# Designing an antibody against a DUF1858 domain

The surface this antibody Fv covers is a largely helical patch on a bacterial DUF1858 domain-containing protein, where methionines and valines lie among charged side chains. All structures and binding effects described here are computed, not measured.

Target sequence: MKVLDLKKSLKEIVEEHPEVLDIMKELGFNEIVKPGMINTVGRVMTIPKGALMRGIDLDKIKETFKSKGFEIKD

Starting design: VH: QVQLQESGPGLVKPSETLSLTCAVSGYSIKSMFAWGWIRQPPGKGLEWIGSILFNGSTEYNPSLKSRVTISVDTSKNQFSLKLSSVTAADTAVYYCAGGTLDNLLMVNWGQGTLVTVSS VL: QSVLTQPPSVSAAPGQKVTISCSGSSSISEDAYISWYQQLPGTAPKRLIYDNDERSSGIPDRFSGSKSGTSATLGITGLQTGDEADYYCGTLEDGITWVFGGGTKLEIK

Numbering runs sequentially along each chain rather than following an antibody scheme. Residues marked heavy or light belong to the binder, and all others to the target.

Initially, heavy Phe33 and Phe54 cover Val44 and Met45, heavy Leu104 lies against Met37 and Val41, and heavy Asp102 pairs with Arg54. Light Tyr33 rests on Gly36 and Met37.

1. The first trial puts methionine in place of heavy Lys30, isoleucine in place of heavy Ser31 and leucine in place of light Asp51. For binding to the target, the set is predicted to be neutral. Heavy Met30 gains a backbone hydrogen bond to Lys49, and light Leu51 removes a negative charge near Glu31, but the new leucine and isoleucine only graze the target. The starting design stays.

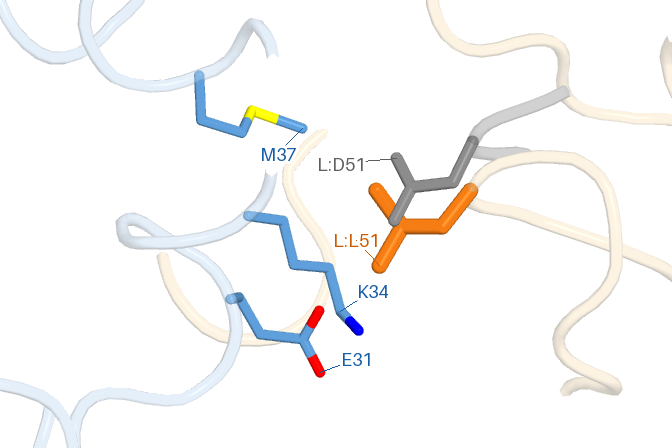
Leucine in place of light Asp51 near Glu31, Lys34 and Met37, with the old side chain gray, the new one orange and target residues blue. Here and below, any dashes link polar atoms that lie close in one sampled model; some don't hold up in repeat predictions, and the text doesn't count them.

2. Leucine in place of heavy Trp35, tyrosine in place of heavy Phe54, glutamate in place of heavy Leu105 and serine in place of light Asp94 give a predicted affinity gain. Heavy Tyr54 keeps the ring's contacts and adds a hydrogen bond to the Val44 backbone. Heavy Glu105 reaches Met37, though its charge sits near Glu31. The new bond plausibly helps, but no replacement is isolated. All four carry forward.

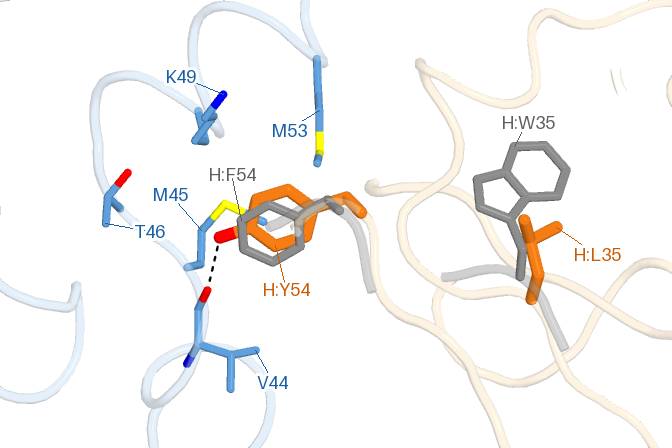
Tyrosine in place of heavy Phe54 and leucine in place of heavy Trp35, with Val44, Met45, Lys49 and Met53.

3. With alanine in place of heavy Met106 and aspartate in place of light Ser94, the variant is predicted to perform worse than the best design so far. Heavy Met106 had no lasting contact, and light Ser94 only brushed Thr40 and Arg43. The variant's placement is too uncertain to explain the loss, and it is dropped.

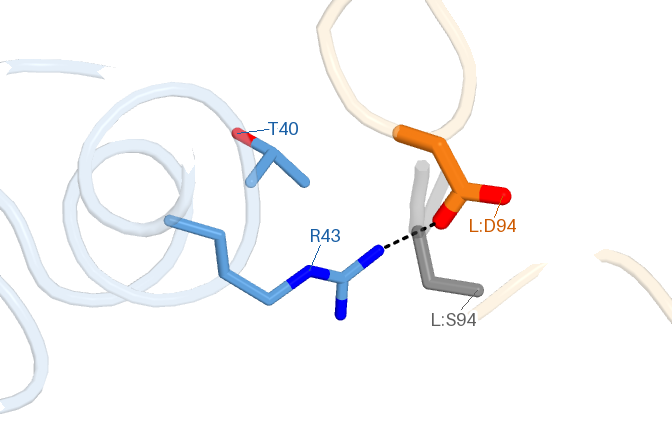
Aspartate in place of light Ser94, with Thr40 and Arg43.

4. Threonine in place of heavy Gly99 and alanine in place of heavy Met106 are expected to make the binder superior to the best design so far. Neither position holds the target before or after, so they may act by reshaping CDR-H3. Heavy Ser31 now hydrogen-bonds to the Met53 backbone, and heavy Glu105 meets Val41 and escapes Glu31's charge, although some other packing is lost. Both replacements stay.

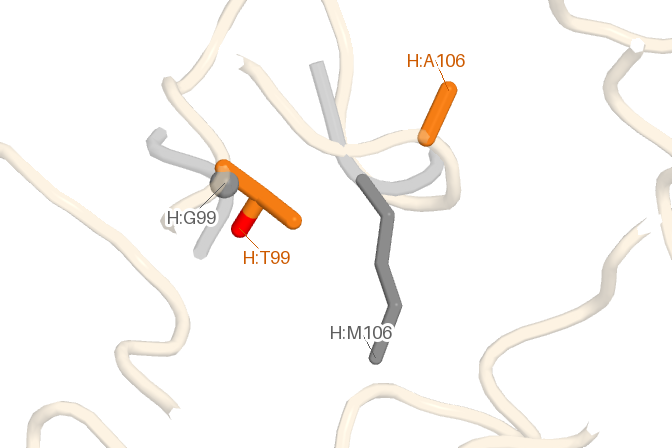
Threonine in place of heavy Gly99 and alanine in place of heavy Met106, with no target residue near enough to draw.

5. Next come alanine in place of heavy Phe33 and glutamate in place of light Asp51. The predicted bottom line is much poorer binding. The phenylalanine covered Val41, Val44 and Met45, while the aspartate formed a salt bridge with Lys34. No reliable complex emerges, but removing a large ring from a hydrophobic patch is a likely cost. Neither is kept.

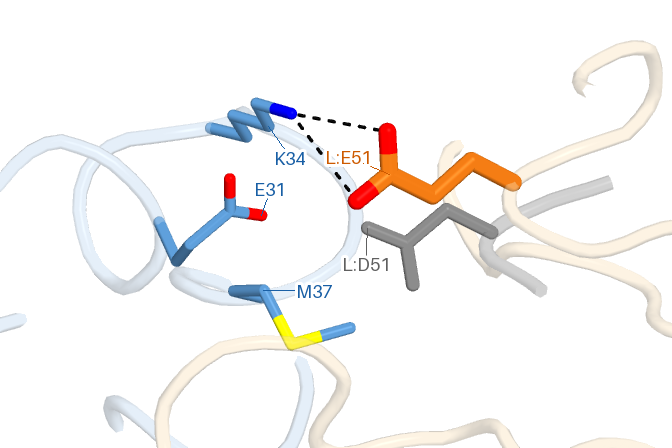
Glutamate in place of light Asp51, with Glu31, Lys34 and Met37.

6. With threonine in place of heavy Asp102 and tyrosine in place of light Glu54, predicted affinity decreases sharply. Heavy Thr102 leans on Arg54, which the aspartate only skimmed, but light Tyr54 gives up the salt bridge to Lys34. Heavy Leu104 and Glu105 also leave Val41. Lost charge pairing and looser packing may both contribute, and the variant is set aside.

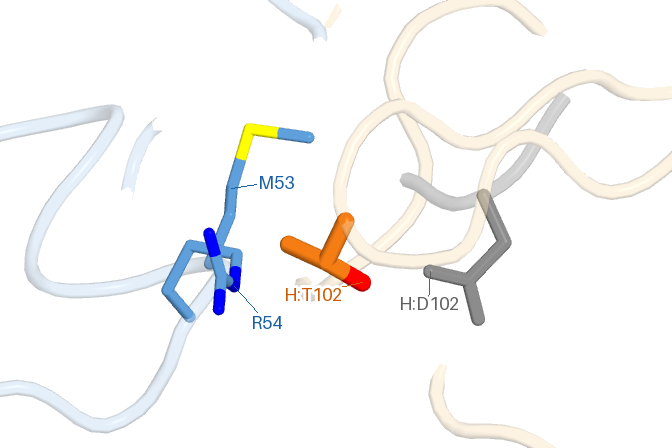
Threonine in place of heavy Asp102 beside Met53 and Arg54, with the old binder laid onto the new pose.

7. For binding to the target, leucine in place of light Tyr33 is predicted to be detrimental. Leucine still touches Gly36 and Met37 but loses the hydrogen bond to the Gly36 backbone. Glycine leaves a flat surface, which may suit a broad ring better than a branched side chain. The tyrosine stays.

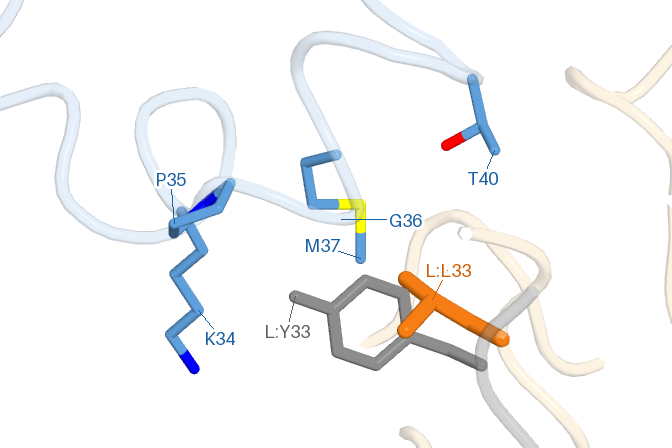
Leucine in place of light Tyr33, with Lys34, Pro35, Gly36, Met37 and Thr40.

8. Leucine in place of heavy Phe33, glutamine in place of heavy Asp102, histidine in place of heavy Leu104 and threonine in place of light Ser94 give a large predicted affinity loss. The variant cannot be placed reliably. Heavy Leu104 lay against Ile32, Met37 and Val41, so a polar histidine there, along with a smaller heavy residue 33, probably weakens the hydrophobic center. None is retained.

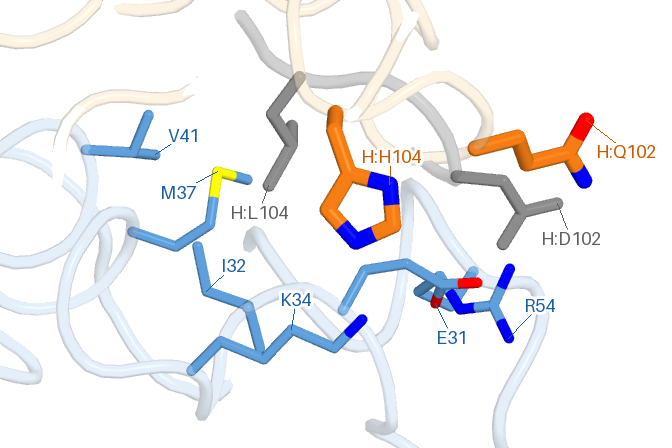
Histidine in place of heavy Leu104 and glutamine in place of heavy Asp102, with Glu31, Ile32, Met37, Val41 and Arg54.

9. With leucine in place of heavy Tyr54, methionine in place of heavy Leu101 and histidine in place of light Tyr33, the variant is predicted to perform far worse than the best design so far. Heavy Met101 preserves its contacts, and light His33 shifts the hydrogen bond from Gly36 to Pro35. Heavy Leu54 loses Val44 and Met45 and hardly reaches Lys49 or Met53, making it the likeliest cause, though light Ser94 also releases Thr40. The set is discarded.

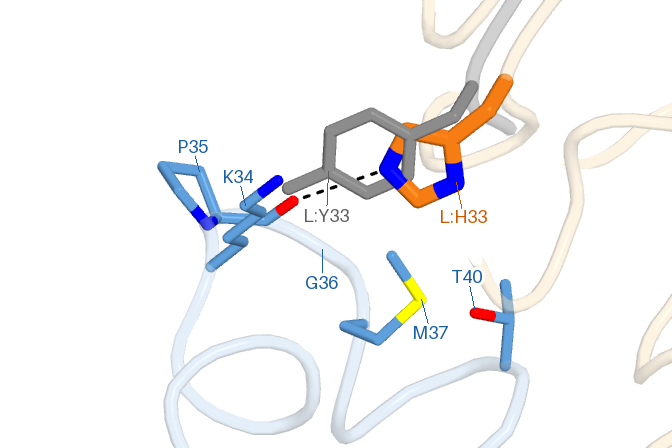
Histidine in place of light Tyr33, with Lys34, Pro35, Gly36, Met37 and Thr40.

10. Methionine in place of heavy Tyr54 and valine in place of light Ser94 are expected to make the binder far inferior to the best design so far. The old residues hydrogen-bonded to the backbones of Val44 and Thr40, respectively. Both new side chains lack hydroxyls, which may matter, but there is no trustworthy complex to check. Both are dropped.

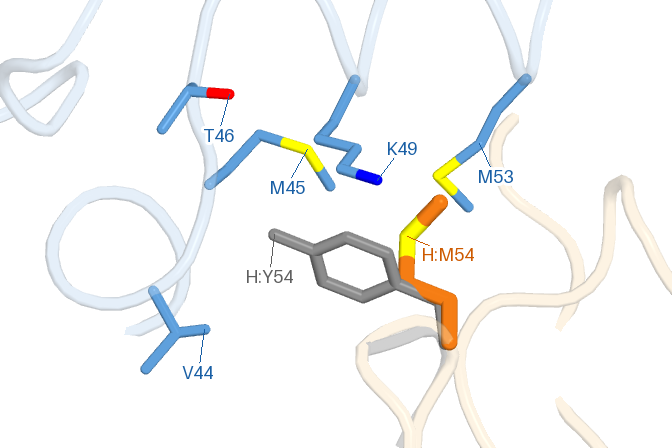
Methionine in place of heavy Tyr54 near Val44, Met45, Lys49 and Met53, with the variant laid onto the earlier design's pose.

11. This trial puts phenylalanine in place of heavy Leu101 and alanine in place of light Tyr33. The computed bottom line is much poorer binding. The binder finds no dependable position, so any explanation is tentative: alanine cannot cover Gly36 and Met37 as the ring did, and phenylalanine may crowd Met53 and Arg54. Neither carries forward.

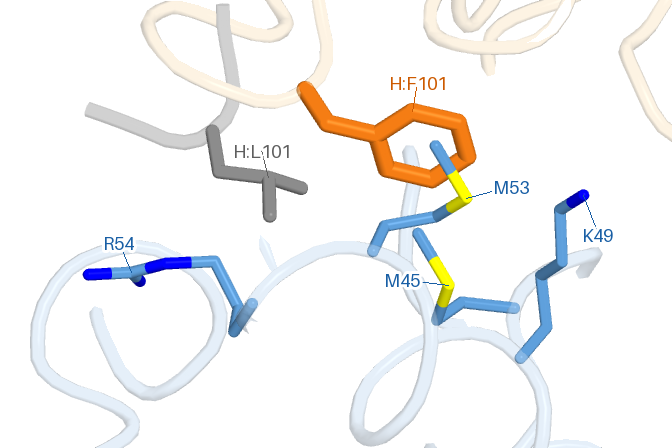
Phenylalanine in place of heavy Leu101, with Met45, Lys49, Met53 and Arg54.

12. With tyrosine in place of heavy Asp102, lysine in place of heavy Asn103 and asparagine in place of light Asp51, predicted affinity falls steeply. Light Asn51 turns repulsion from Glu31 into a hydrogen bond but forfeits the Lys34 salt bridge. Heavy Tyr102 meets Arg54, while heavy Lys103 finds no stable partner. Shedding negative charge near Lys34 and Arg54 may be costly. The variant is rejected.

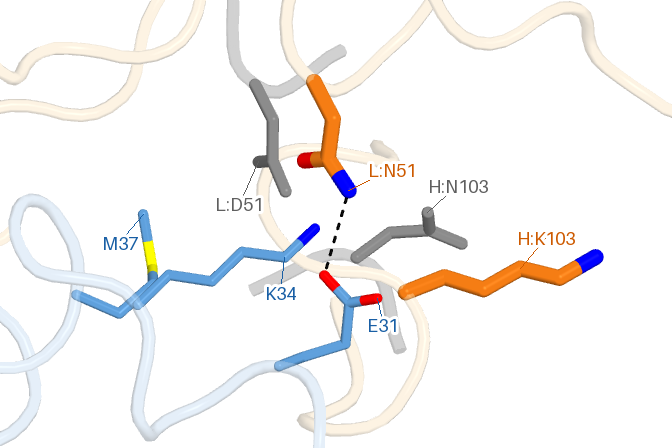
Asparagine in place of light Asp51 and lysine in place of heavy Asn103, with Glu31, Lys34 and Met37.

13. For binding to the target, leucine in place of heavy Tyr54, histidine in place of light Tyr33 and tyrosine in place of light Ser94 are together predicted to be severely detrimental. The binder sits differently: heavy Leu54 retains only Lys49, light His33 disengages, and light Tyr94 lies on Met37 instead of Thr40. The original rings may help set the orientation. Nothing is kept.

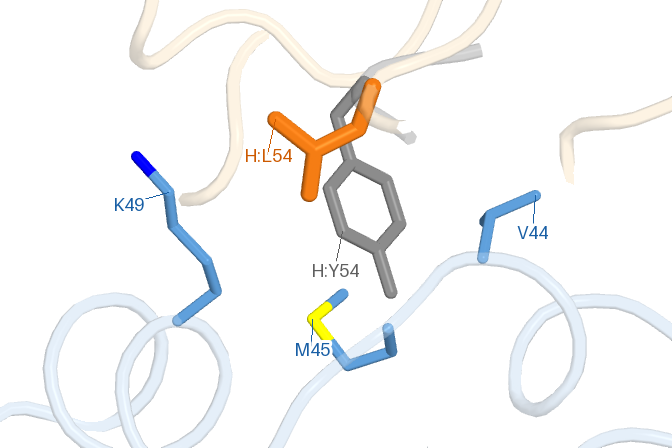
Leucine in place of heavy Tyr54 near Val44, Met45 and Lys49, with the old binder laid onto the new pose.

14. Aspartate in place of heavy Asn103 gives a predicted affinity gain. Both side chains merely brush Glu31, and light Asp31 loses some packing against Asn39, so the contacts do not explain the result. The aspartate carries forward.

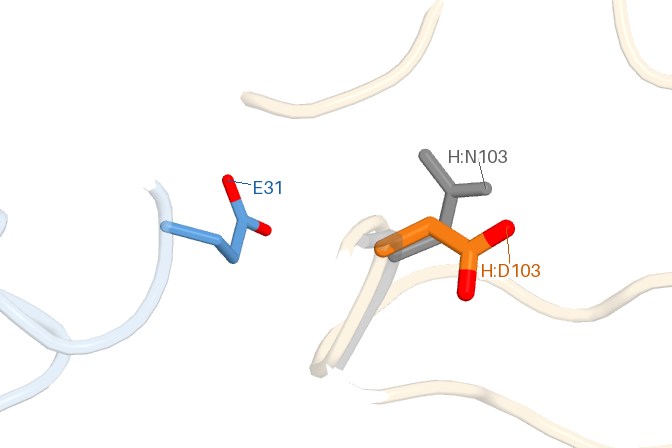
Aspartate in place of heavy Asn103, beside Glu31.

15. With aspartate in place of light Ser94, the variant is predicted to perform worse than the best design so far. It trades contact with Thr40 for a backbone hydrogen bond to Arg43. The heavy Leu104 bond to Glu31 and the light Glu54 salt bridge to Lys34 also disappear, suggesting that aspartate shifts the fit. It may likewise account for trial 3. Serine stays.

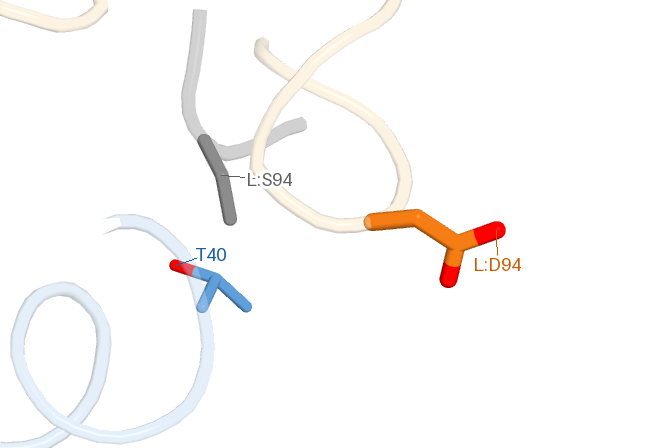
Aspartate in place of light Ser94 beside Thr40, with the old binder laid onto the new pose.

16. Glutamine in place of heavy Lys30, glutamate in place of heavy Leu101 and phenylalanine in place of light Tyr33 are expected to make the binder superior to the best design so far. Heavy Gln30 and Met32 gain backbone hydrogen bonds to Lys49. Heavy Glu101 still lies against Met53 and Arg54, and light Phe33 against Gly36 and Met37. Heavy Leu53 reaches Val44 and heavy Leu104 reaches Met53, while heavy Tyr54 leaves Met45 and Met53. Less positive charge may suit the region around Lys49 and Arg54, but the credit cannot be divided. All three stay.

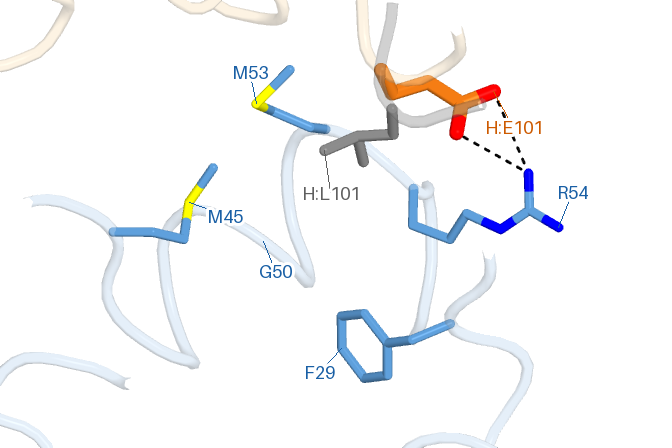
Glutamate in place of heavy Leu101, with Phe29, Met45, Gly50, Met53 and Arg54.

Trial 16 yields the best design overall, combining the replacements from trials 2, 4, 14 and 16. It is predicted to bind far better than the start, with a confidently modelled interface.

Final design: VH: QVQLQESGPGLVKPSETLSLTCAVSGYSIQSMFALGWIRQPPGKGLEWIGSILYNGSTEYNPSLKSRVTISVDTSKNQFSLKLSSVTAADTAVYYCAGTTEDDLEAVNWGQGTLVTVSS VL: QSVLTQPPSVSAAPGQKVTISCSGSSSISEDAFISWYQQLPGTAPKRLIYDNDERSSGIPDRFSGSKSGTSATLGITGLQTGDEADYYCGTLESGITWVFGGGTKLEIK

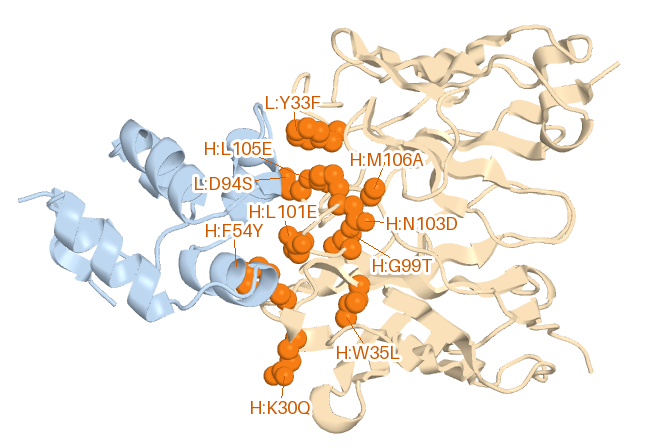
The whole final complex, with the target pale blue, the binder pale orange and side chains that differ from the start as orange spheres.

For this target, the predictions favor a hydrophobic center, with heavy Phe33 and Leu104 covering Val41, Met45 and Met53. Aromatic rings flank it: heavy Tyr54 bonds to the Val44 backbone, and light residue 33 covers Gly36 and Met37, apparently without needing a hydroxyl. Around the edge, they favor acids at light 51 and 54 for Lys34 and at heavy 102 for Arg54, a small serine at light 94 beside Thr40, and, for unclear reasons, aspartate at heavy 103.

The replacements to avoid most clearly are leucine at light 33 and aspartate at light 94, each unfavorable alone. Combined replacements also argue, less directly, against removing the rings at heavy 33 and 54, making heavy 104 polar, or giving up the acids at heavy 102 and light 54.